The target was a winged helix-turn-helix transcriptional regulator from a Geodermatophilaceae bacterium.

Target sequence: MRRPIGWWLKHLDGLLDLGFEATLGVQDVSRRQWQILNGLSEGTPPSELLASLTVFEESGGVHEALASLVERGWLHSGHRMDRNIGTAPADASDAPPIDATGTSRGETSETPLVELTNEGRRQHARIAEEIRAMRTSVTEGLSADDYRAVVTGLARMAENLERRLARSSR

Starting nanobody, numbered sequentially along the chain: QVQLVESGGGLVQAGGSLRLSCAASGFIDNIEYMAWYRQAPGKEREWVAAILYRSGLTKYADSVKGRFTISRDNAKNTVYLQMNSLKPEDTAVYYCYVPGSNLYWGQGTQVTVSA

Predicted structure:
């Protein structure tokens, strides 16, 4: 029995979410943990990365993910995240003494100083391959032309409906 | 592989309007939200506006609230930024950002607002 397009759209959308979450779950990695690992691996500055993940932040999720990655040894974290202040293991180059006021303006906006460890890089690469394998399985049996036709068809249908709905809301 | 391409930037007088668009190509799964960022010369990139993928809930930086409107077209993987009442301080390179299973940034489009 043939199912209508709307059933397939809802079903596939849900399965895509579940597939990604399941892949991360098998790796014992949350979505936020993955986004942090991937952003750092691609060279996104830490302050910019973390700010981008808190636009719609529910309380504490990004901070918990960061702490977990540090605890696992996948990230190094700077002391208080911002200049090796006060407790610098800096042997010499002597991080400038921090003022507790955090003059984030000029130079100290990098409150979290985080970077990938060698283990973090290895784990990122391993998990990236698992995600790639999952992603490849979604399009198994589809040619590039088939995939393009699906996307183009969906776009056309959405445009048609949007135009109809715009006329109805006059 | 996914590419984000912004367009619609340009030179405009203060008080004018521009509409930016950002088109995504390829398969993007697990999109959380779509957003616009901007970077003025010598400054850090800053968030401007965002729209949640599923609910359509929007948020704006205070500096643009009431003047800018973000919207999206899921069927085309496209996000828009309508910028009205532009000011010289809005001059920047504007970047599209889509956090999904990976984090995607566009190449940027220049917006210049003359006094």
């Amino acid at each position: 029995m043939r199912r209508p397009i709307g059933w397939w759209l809802k079903h596939l959308d849900g399965l895509l979410d579940l597939g990604f979450e399941a892949t991360l779950g098998v790796q014992d990695v949350s979505r936020r943990q993955w986004q942090i690992l991937n952003g750092l691996s691609e060279g996104t500055p830490p302050s910019e990365l973390l700010a981008s993940l808190t636009v719609f932040e529910e309380s504490g999720g990004v901070h918990e993910a960061l702490a977990s990655l540090v605890e696992r040894g996948w990230l190094h974290s700077g002391h208080r995240m911002d200049r090796n202040i006060g407790t610098a293991p800096a042997d010499a180059s002597d991080a400038p003494p921090i003022d507790a006021t955090g003059t984030s303006r000029g130079e100290t906006s990098e409150t979290p100083l985080v970077e990938l460890t060698n283990e973090g890089r290895r784990q990122h690469a391993r998990i990236a391959e698992e995600i790639r394998a999952m992603r490849t399985s979604v399009t198994e049996g589809l040619s590039a032309d088939d995939y393009r036709a699906v996307v183009t068809g969906l776009a056309r249908m959405a445009e048609n409906l949007e135009r109809r709905l715009a006329r109805s809301s006059r | 592989q996914v590419q984000l391409v912004e367009s619609g930037g340009g030179l405009v007088q203060a008080g004018g309007s521009l509409r930016l668009s950002c088109a995504a190509s390829g398969f993007i799964d697990n999109i959380e939200y779509m957003a616009w960022y901007r970077q003025a010369p010598g400054k850090e990139r800053e968030w401007v506006a965002a729209i949640l993928y599923r609910s359509g809930l929007t948020k704006y930086a205070d500096s643009v609230k009431g003047r800018f409107t973000i919207s999206r077209d899921n069927a085309k993987n496209t996000v828009y930024l309508q910028m009205n009442s532009l000011k010289p301080e809005d001059t920047a390179v504007y970047y599209c950002y889509v956090p999904g299973s990976n984090l995607y940034w566009g190449q940027g489009t220049q917006v210049t607002v003359s006094a």

All structures and binding outcomes described here were computed predictions, not measurements.

The first swap was P99N, in CDR3 of a starting binder that could not be placed reliably on the target. For predicted binding, it was highly beneficial, and the variant became the best design so far. N99 hydrogen-bonded to target R31 and Q35. The amide probably supplied polar contacts that proline could not, and removing the ring may also have freed the loop.

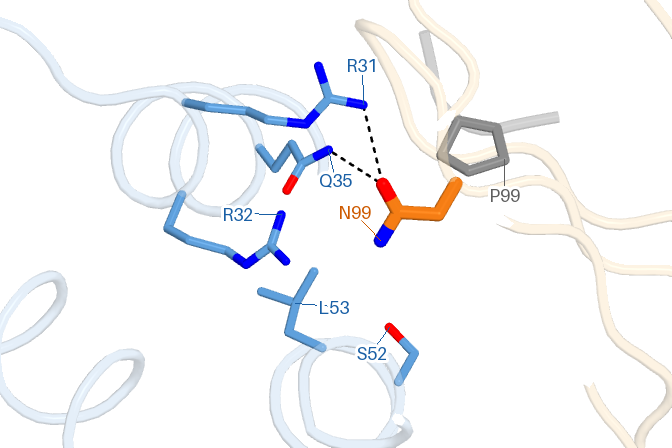
P99N near target R31, R32 and Q35, with the old side chain in gray, the new one in orange and target residues in blue. These views use one predicted model apiece and draw its polar contacts as dashes; the text counts only contacts that most of the models share.

N30G+G100A altered two loops. In CDR1, N30 had hydrogen-bonded to target D17, rested on F20 and bonded through its backbone to R31. In CDR3, the G100 backbone had bonded to target R31 and Q35. The change badly hurt modelled binding and was dropped. The backbone bonds survived at both positions, making the lost D17 and F20 contacts a plausible cause, though the pair did not separate the swaps.

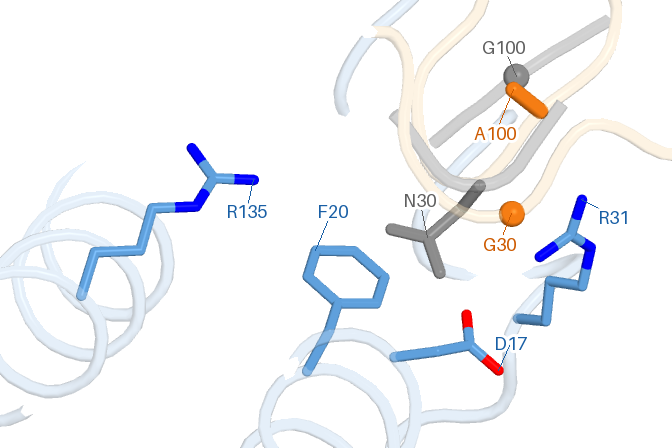
N30G+G100A with target D17, F20, R31 and R135.

S101Y replaced a CDR3 serine that touched target F20 and hydrogen-bonded to R135. Against the best design so far, the variant ranked about equally for predicted binding and was not kept. Y101 lay against target F20 and R31 and bonded to the D17 backbone. Binder N30 gained a bond to target R31, while binder D29 came near the similarly charged target D17. Gains and losses may have cancelled.

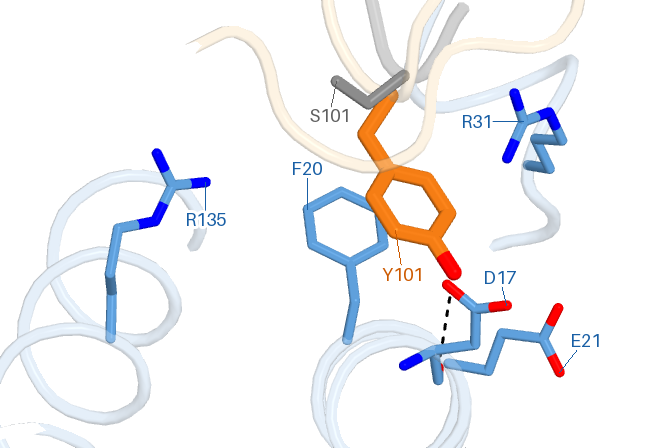
S101Y with target D17, F20, R31 and R135.

Y33V removed a CDR1 tyrosine that bonded to the backbone of target S52 and leaned on loop residues V55 and F56. In this binder, the swap severely impaired predicted binding and was discarded. No reliable pose emerged, so the contacts could not show whether losing tyrosine or introducing the branched valine was responsible.

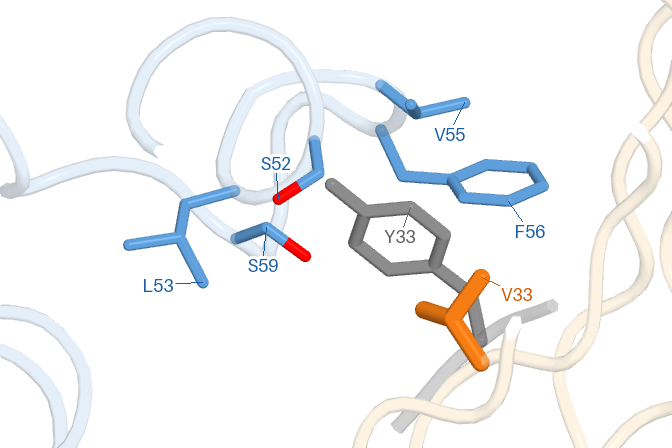
Y33V beside target S52, V55 and F56.

E32Q+N102V changed a CDR1 glutamate that formed salt bridges with target R31 and R32, and a CDR3 asparagine that hydrogen-bonded to target W34 and N38. According to the model, the pair decreased binding, and it was set aside. Q32 contacted and hydrogen-bonded to R31 only, while V102 simply rested against N38. Losing either the charge pairing or the amide's bonds could have accounted for the decline.

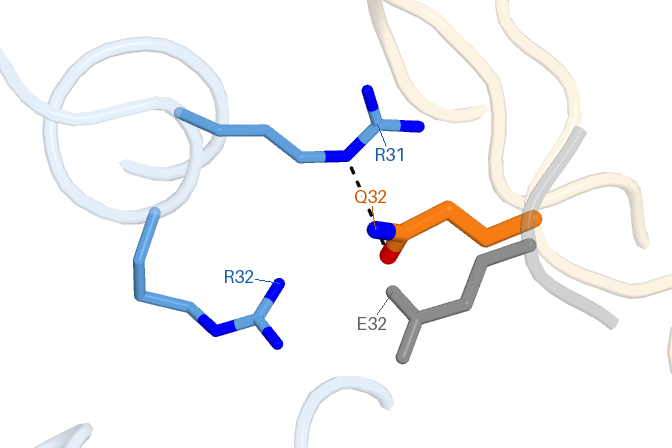
E32Q with target R31 and R32.

G100D put an acid in place of the CDR3 glycine whose backbone bonded to target R31 and Q35. For computed binding it was very harmful, and glycine stayed. D100 kept only the Q35 bond, and binder S101 lost its bond to target R135. Despite the nearby arginines, the loop may have lacked the room or backbone geometry for aspartate.

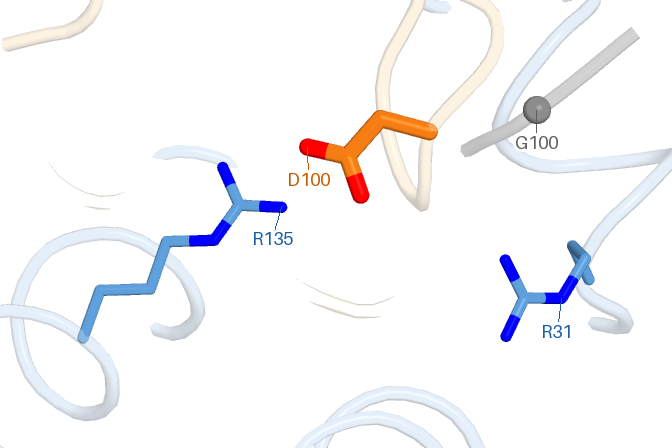
G100D with target R31 and R135.

N102W exchanged the CDR3 amide bonded to target W34 and N38 for a large aromatic group. The change was predicted to hurt binding and was not adopted. W102 touched target W34, N38 and A128 without those hydrogen bonds. Binder S101 gained a backbone bond to W34, but binder G100 and L103 lost target R31 and L53, respectively, and binder D73 approached another acid, target E162. The bulk probably displaced useful neighboring contacts.

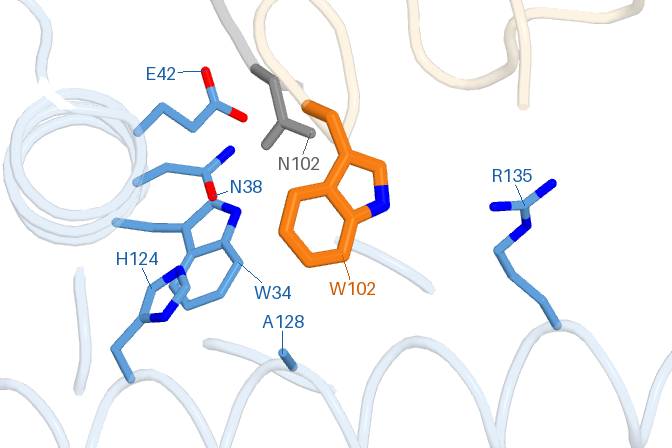
N102W among target W34, N38 and A128.

N30Y replaced the CDR1 asparagine that engaged target D17, F20 and R31. Compared with the best design so far, the variant ranked lower for predicted binding and was dropped. Y30 touched all three residues but hydrogen-bonded to none, and contacts shifted at binder F27, S101 and L103. Packing apparently could not substitute for the short amide's polar bonds.

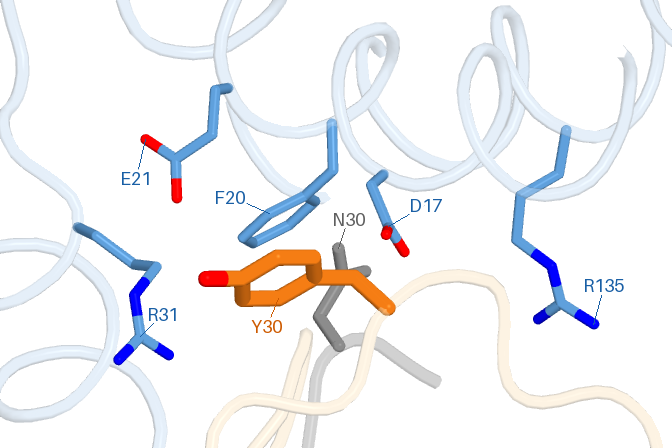
N30Y with target D17, F20 and R31.

N30G, alone this time, removed the side chain that met target D17 and F20. Introduced into this binder, it sharply impaired modelled binding and was rejected. G30 retained only the backbone bond to target R31, and binder S101 lost its bond to target R135. This swap was therefore enough to cause a large decline without G100A, whose own effect remained unknown.

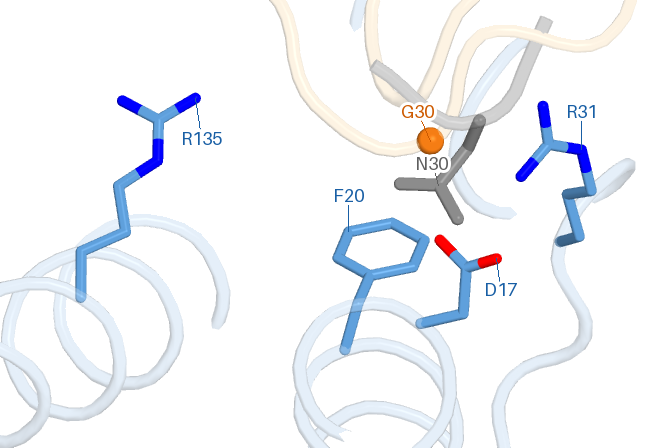
N30G with target D17, F20, R31 and R135.

D29S neutralized the CDR1 aspartate that formed a salt bridge with target R135. According to the prediction, it greatly decreased binding, so aspartate was retained. The variant had no dependable placement on the target, suggesting that the charge pair helped anchor CDR1.

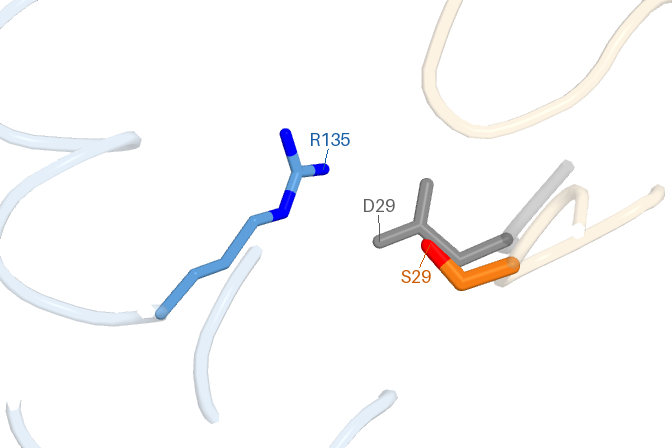
D29S near target R135, with the variant laid onto the earlier design's pose.

N30E put a longer, charged side chain where binder N30 had contacted target D17, F20 and R31. For predicted binding, it was very harmful and was not kept. With no trustworthy pose to inspect, repulsion from D17 was only a plausible explanation. Glycine, tyrosine and glutamate had all fallen short of asparagine, pointing to a need for its particular size and hydrogen bonding.

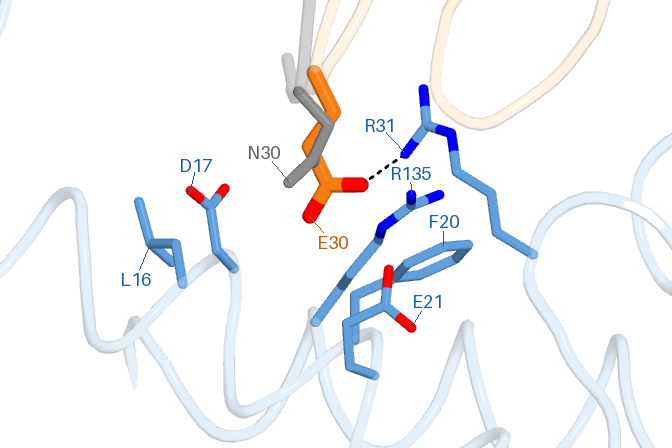
N30E with target D17, F20, E21 and R31.

L57E+S101F changed a CDR2 leucine that grazed target F56 and the CDR3 serine that met target F20 and R135. The change helped predicted binding, and both swaps joined P99N in the best design so far. Binder E57 rested on F56, while F101 nestled among target F20, L24, W34 and I131. In CDR1, I28 gained contact with target V138, D29 with F20, and N30 a hydrogen bond to D13. The N30 backbone lost its bond to target R31, and binder N102 its bond to target N38. Filling a hydrophobic patch likely outweighed the lost bonds, although neither swap was tested alone.

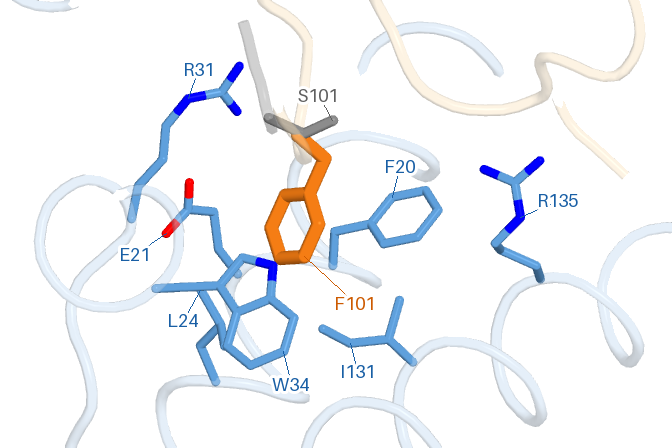
S101F among target F20, L24, W34 and I131.

F101T placed a small polar residue where the CDR3 ring had met target F20, L24, W34 and I131. Benchmarked against the best design so far, it ranked lower for computed binding, and phenylalanine stayed. T101 touched F20 and made a backbone bond to W34. Binder N30 regained target F20 but lost D13, and binder I28 lost target V138. With binder E57 unchanged, this supported a contribution from the ring's broader packing.

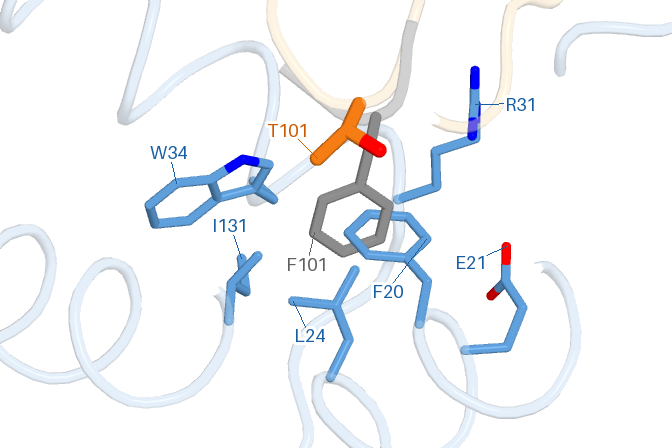
F101T with target F20, L24, W34 and I131.

E32L+F101S replaced that same ring along with binder E32, which paired with target R31 and R32 while lying near the acidic target E57. Together the swaps strongly impaired predicted binding and were discarded. L32 merely touched R31, and S101 made the limited contacts that threonine had. Neighboring CDR1 contacts rearranged, losing target V138 and D13. The steeper fall than with F101T suggested that the salt bridges mattered, though E32L was not isolated.

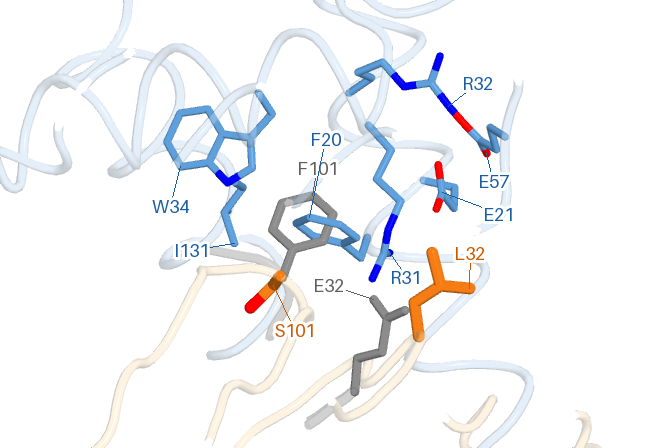
E32L+F101S with target F20, R31, R32, W34 and I131.

Y33N put a small amide in place of the CDR1 tyrosine that bonded to the target S52 backbone and touched V55 and F56. According to the model, it increased binding, and the variant became the best design so far. N33 kept only the F56 contact, and binder framework residue R45 lost a backbone bond to target E48. These contacts did not explain the gain. The ring was evidently dispensable, although valine had been a poor replacement.

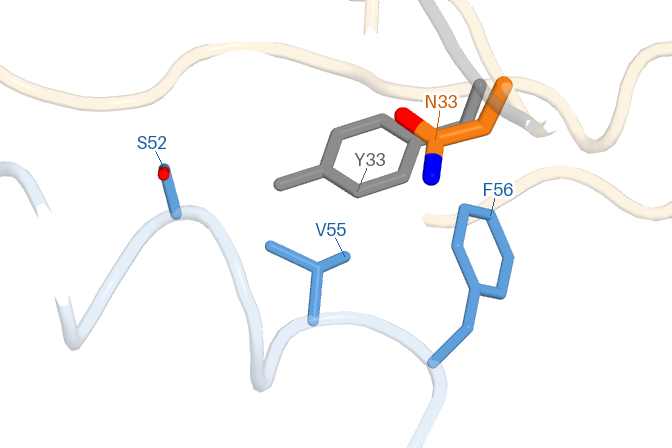
Y33N beside target S52, V55 and F56.

M34L+L52R changed a CDR1 methionine with no persistent target contact and a CDR2 leucine resting on target F56. For predicted binding, the pair was essentially inconsequential and was not carried forward. L34 likewise made no lasting contact, while R52 stayed against F56 and bonded to its backbone. Binder N102 regained its bond to target N38 and binder E32 packed against target R31, but binder R45, R54 and K59 lost contacts with target E48, D13 and V55, respectively. The trade appeared roughly even.

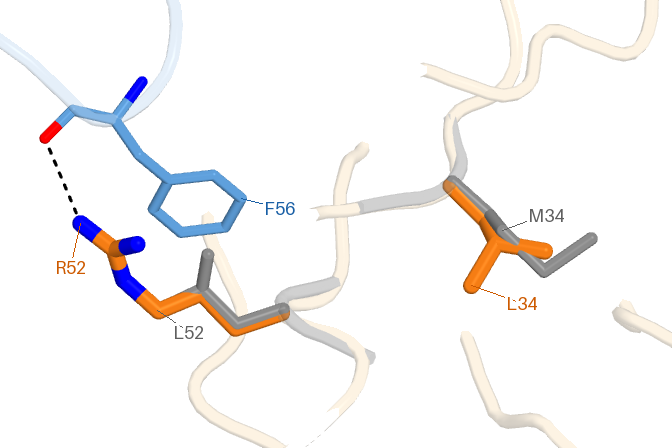
M34L+L52R with target F56, the old binder laid onto the new pose.

F27P+Y104R replaced a CDR1 residue whose backbone bonded to target Y147 and a CDR3 tyrosine that only brushed target R135. The change was about neutral for modelled binding and was not kept. R104 formed a salt bridge with target E42, and binder N102 and W105 gained contacts with target N38 and S52. P27 made no stable contact, however, and binder E57 and K59 lost packing against target F56 and V55, which may have offset the gains.

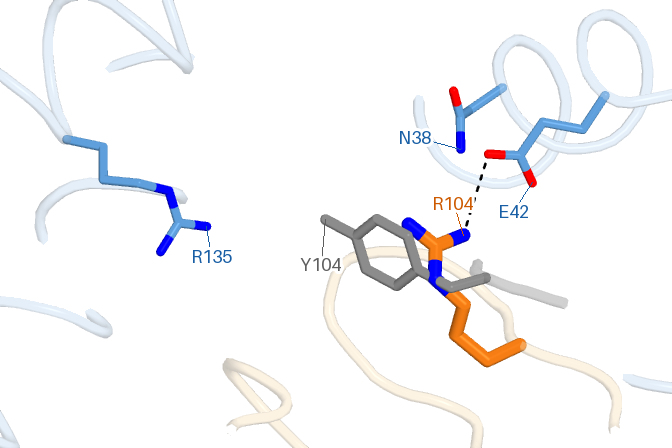
Y104R with target N38, E42 and R135.

The best design overall carried Y33N+L57E+P99N+S101F. It ranked far above the start for predicted binding, and its interface was modelled with moderate confidence.

Final sequence: QVQLVESGGGLVQAGGSLRLSCAASGFIDNIENMAWYRQAPGKEREWVAAILYRSGETKYADSVKGRFTISRDNAKNTVYLQMNSLKPEDTAVYYCYVNGFNLYWGQGTQVTVSA

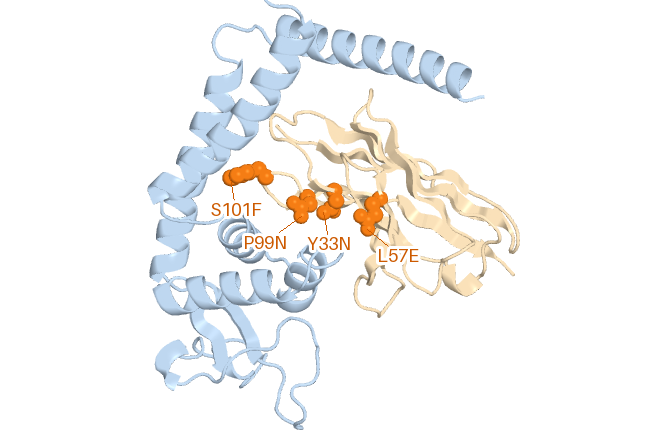
The final complex, with the target in pale blue, the binder in pale orange and side chains that differ from the start as orange spheres.

On this target, the predictions favored a polar CDR1 matched to charged helices: an acid at binder position 29 for target R135, asparagine at 30 for D13 and D17, and probably an acid at 32 for R31 and R32. At binder position 33, beside the target F56 that CDR2 also packed against, they preferred asparagine to tyrosine. In CDR3, they favored N99 and G100 for hydrogen bonds to target R31 and Q35, phenylalanine at 101 for the target's F20, L24, W34 and I131 patch, and a small amide at 102 beside W34. They argued against neutralizing the binder's CDR1 acids, replacing N30, shrinking F101, or placing valine at 33, aspartate at 100 or tryptophan at 102.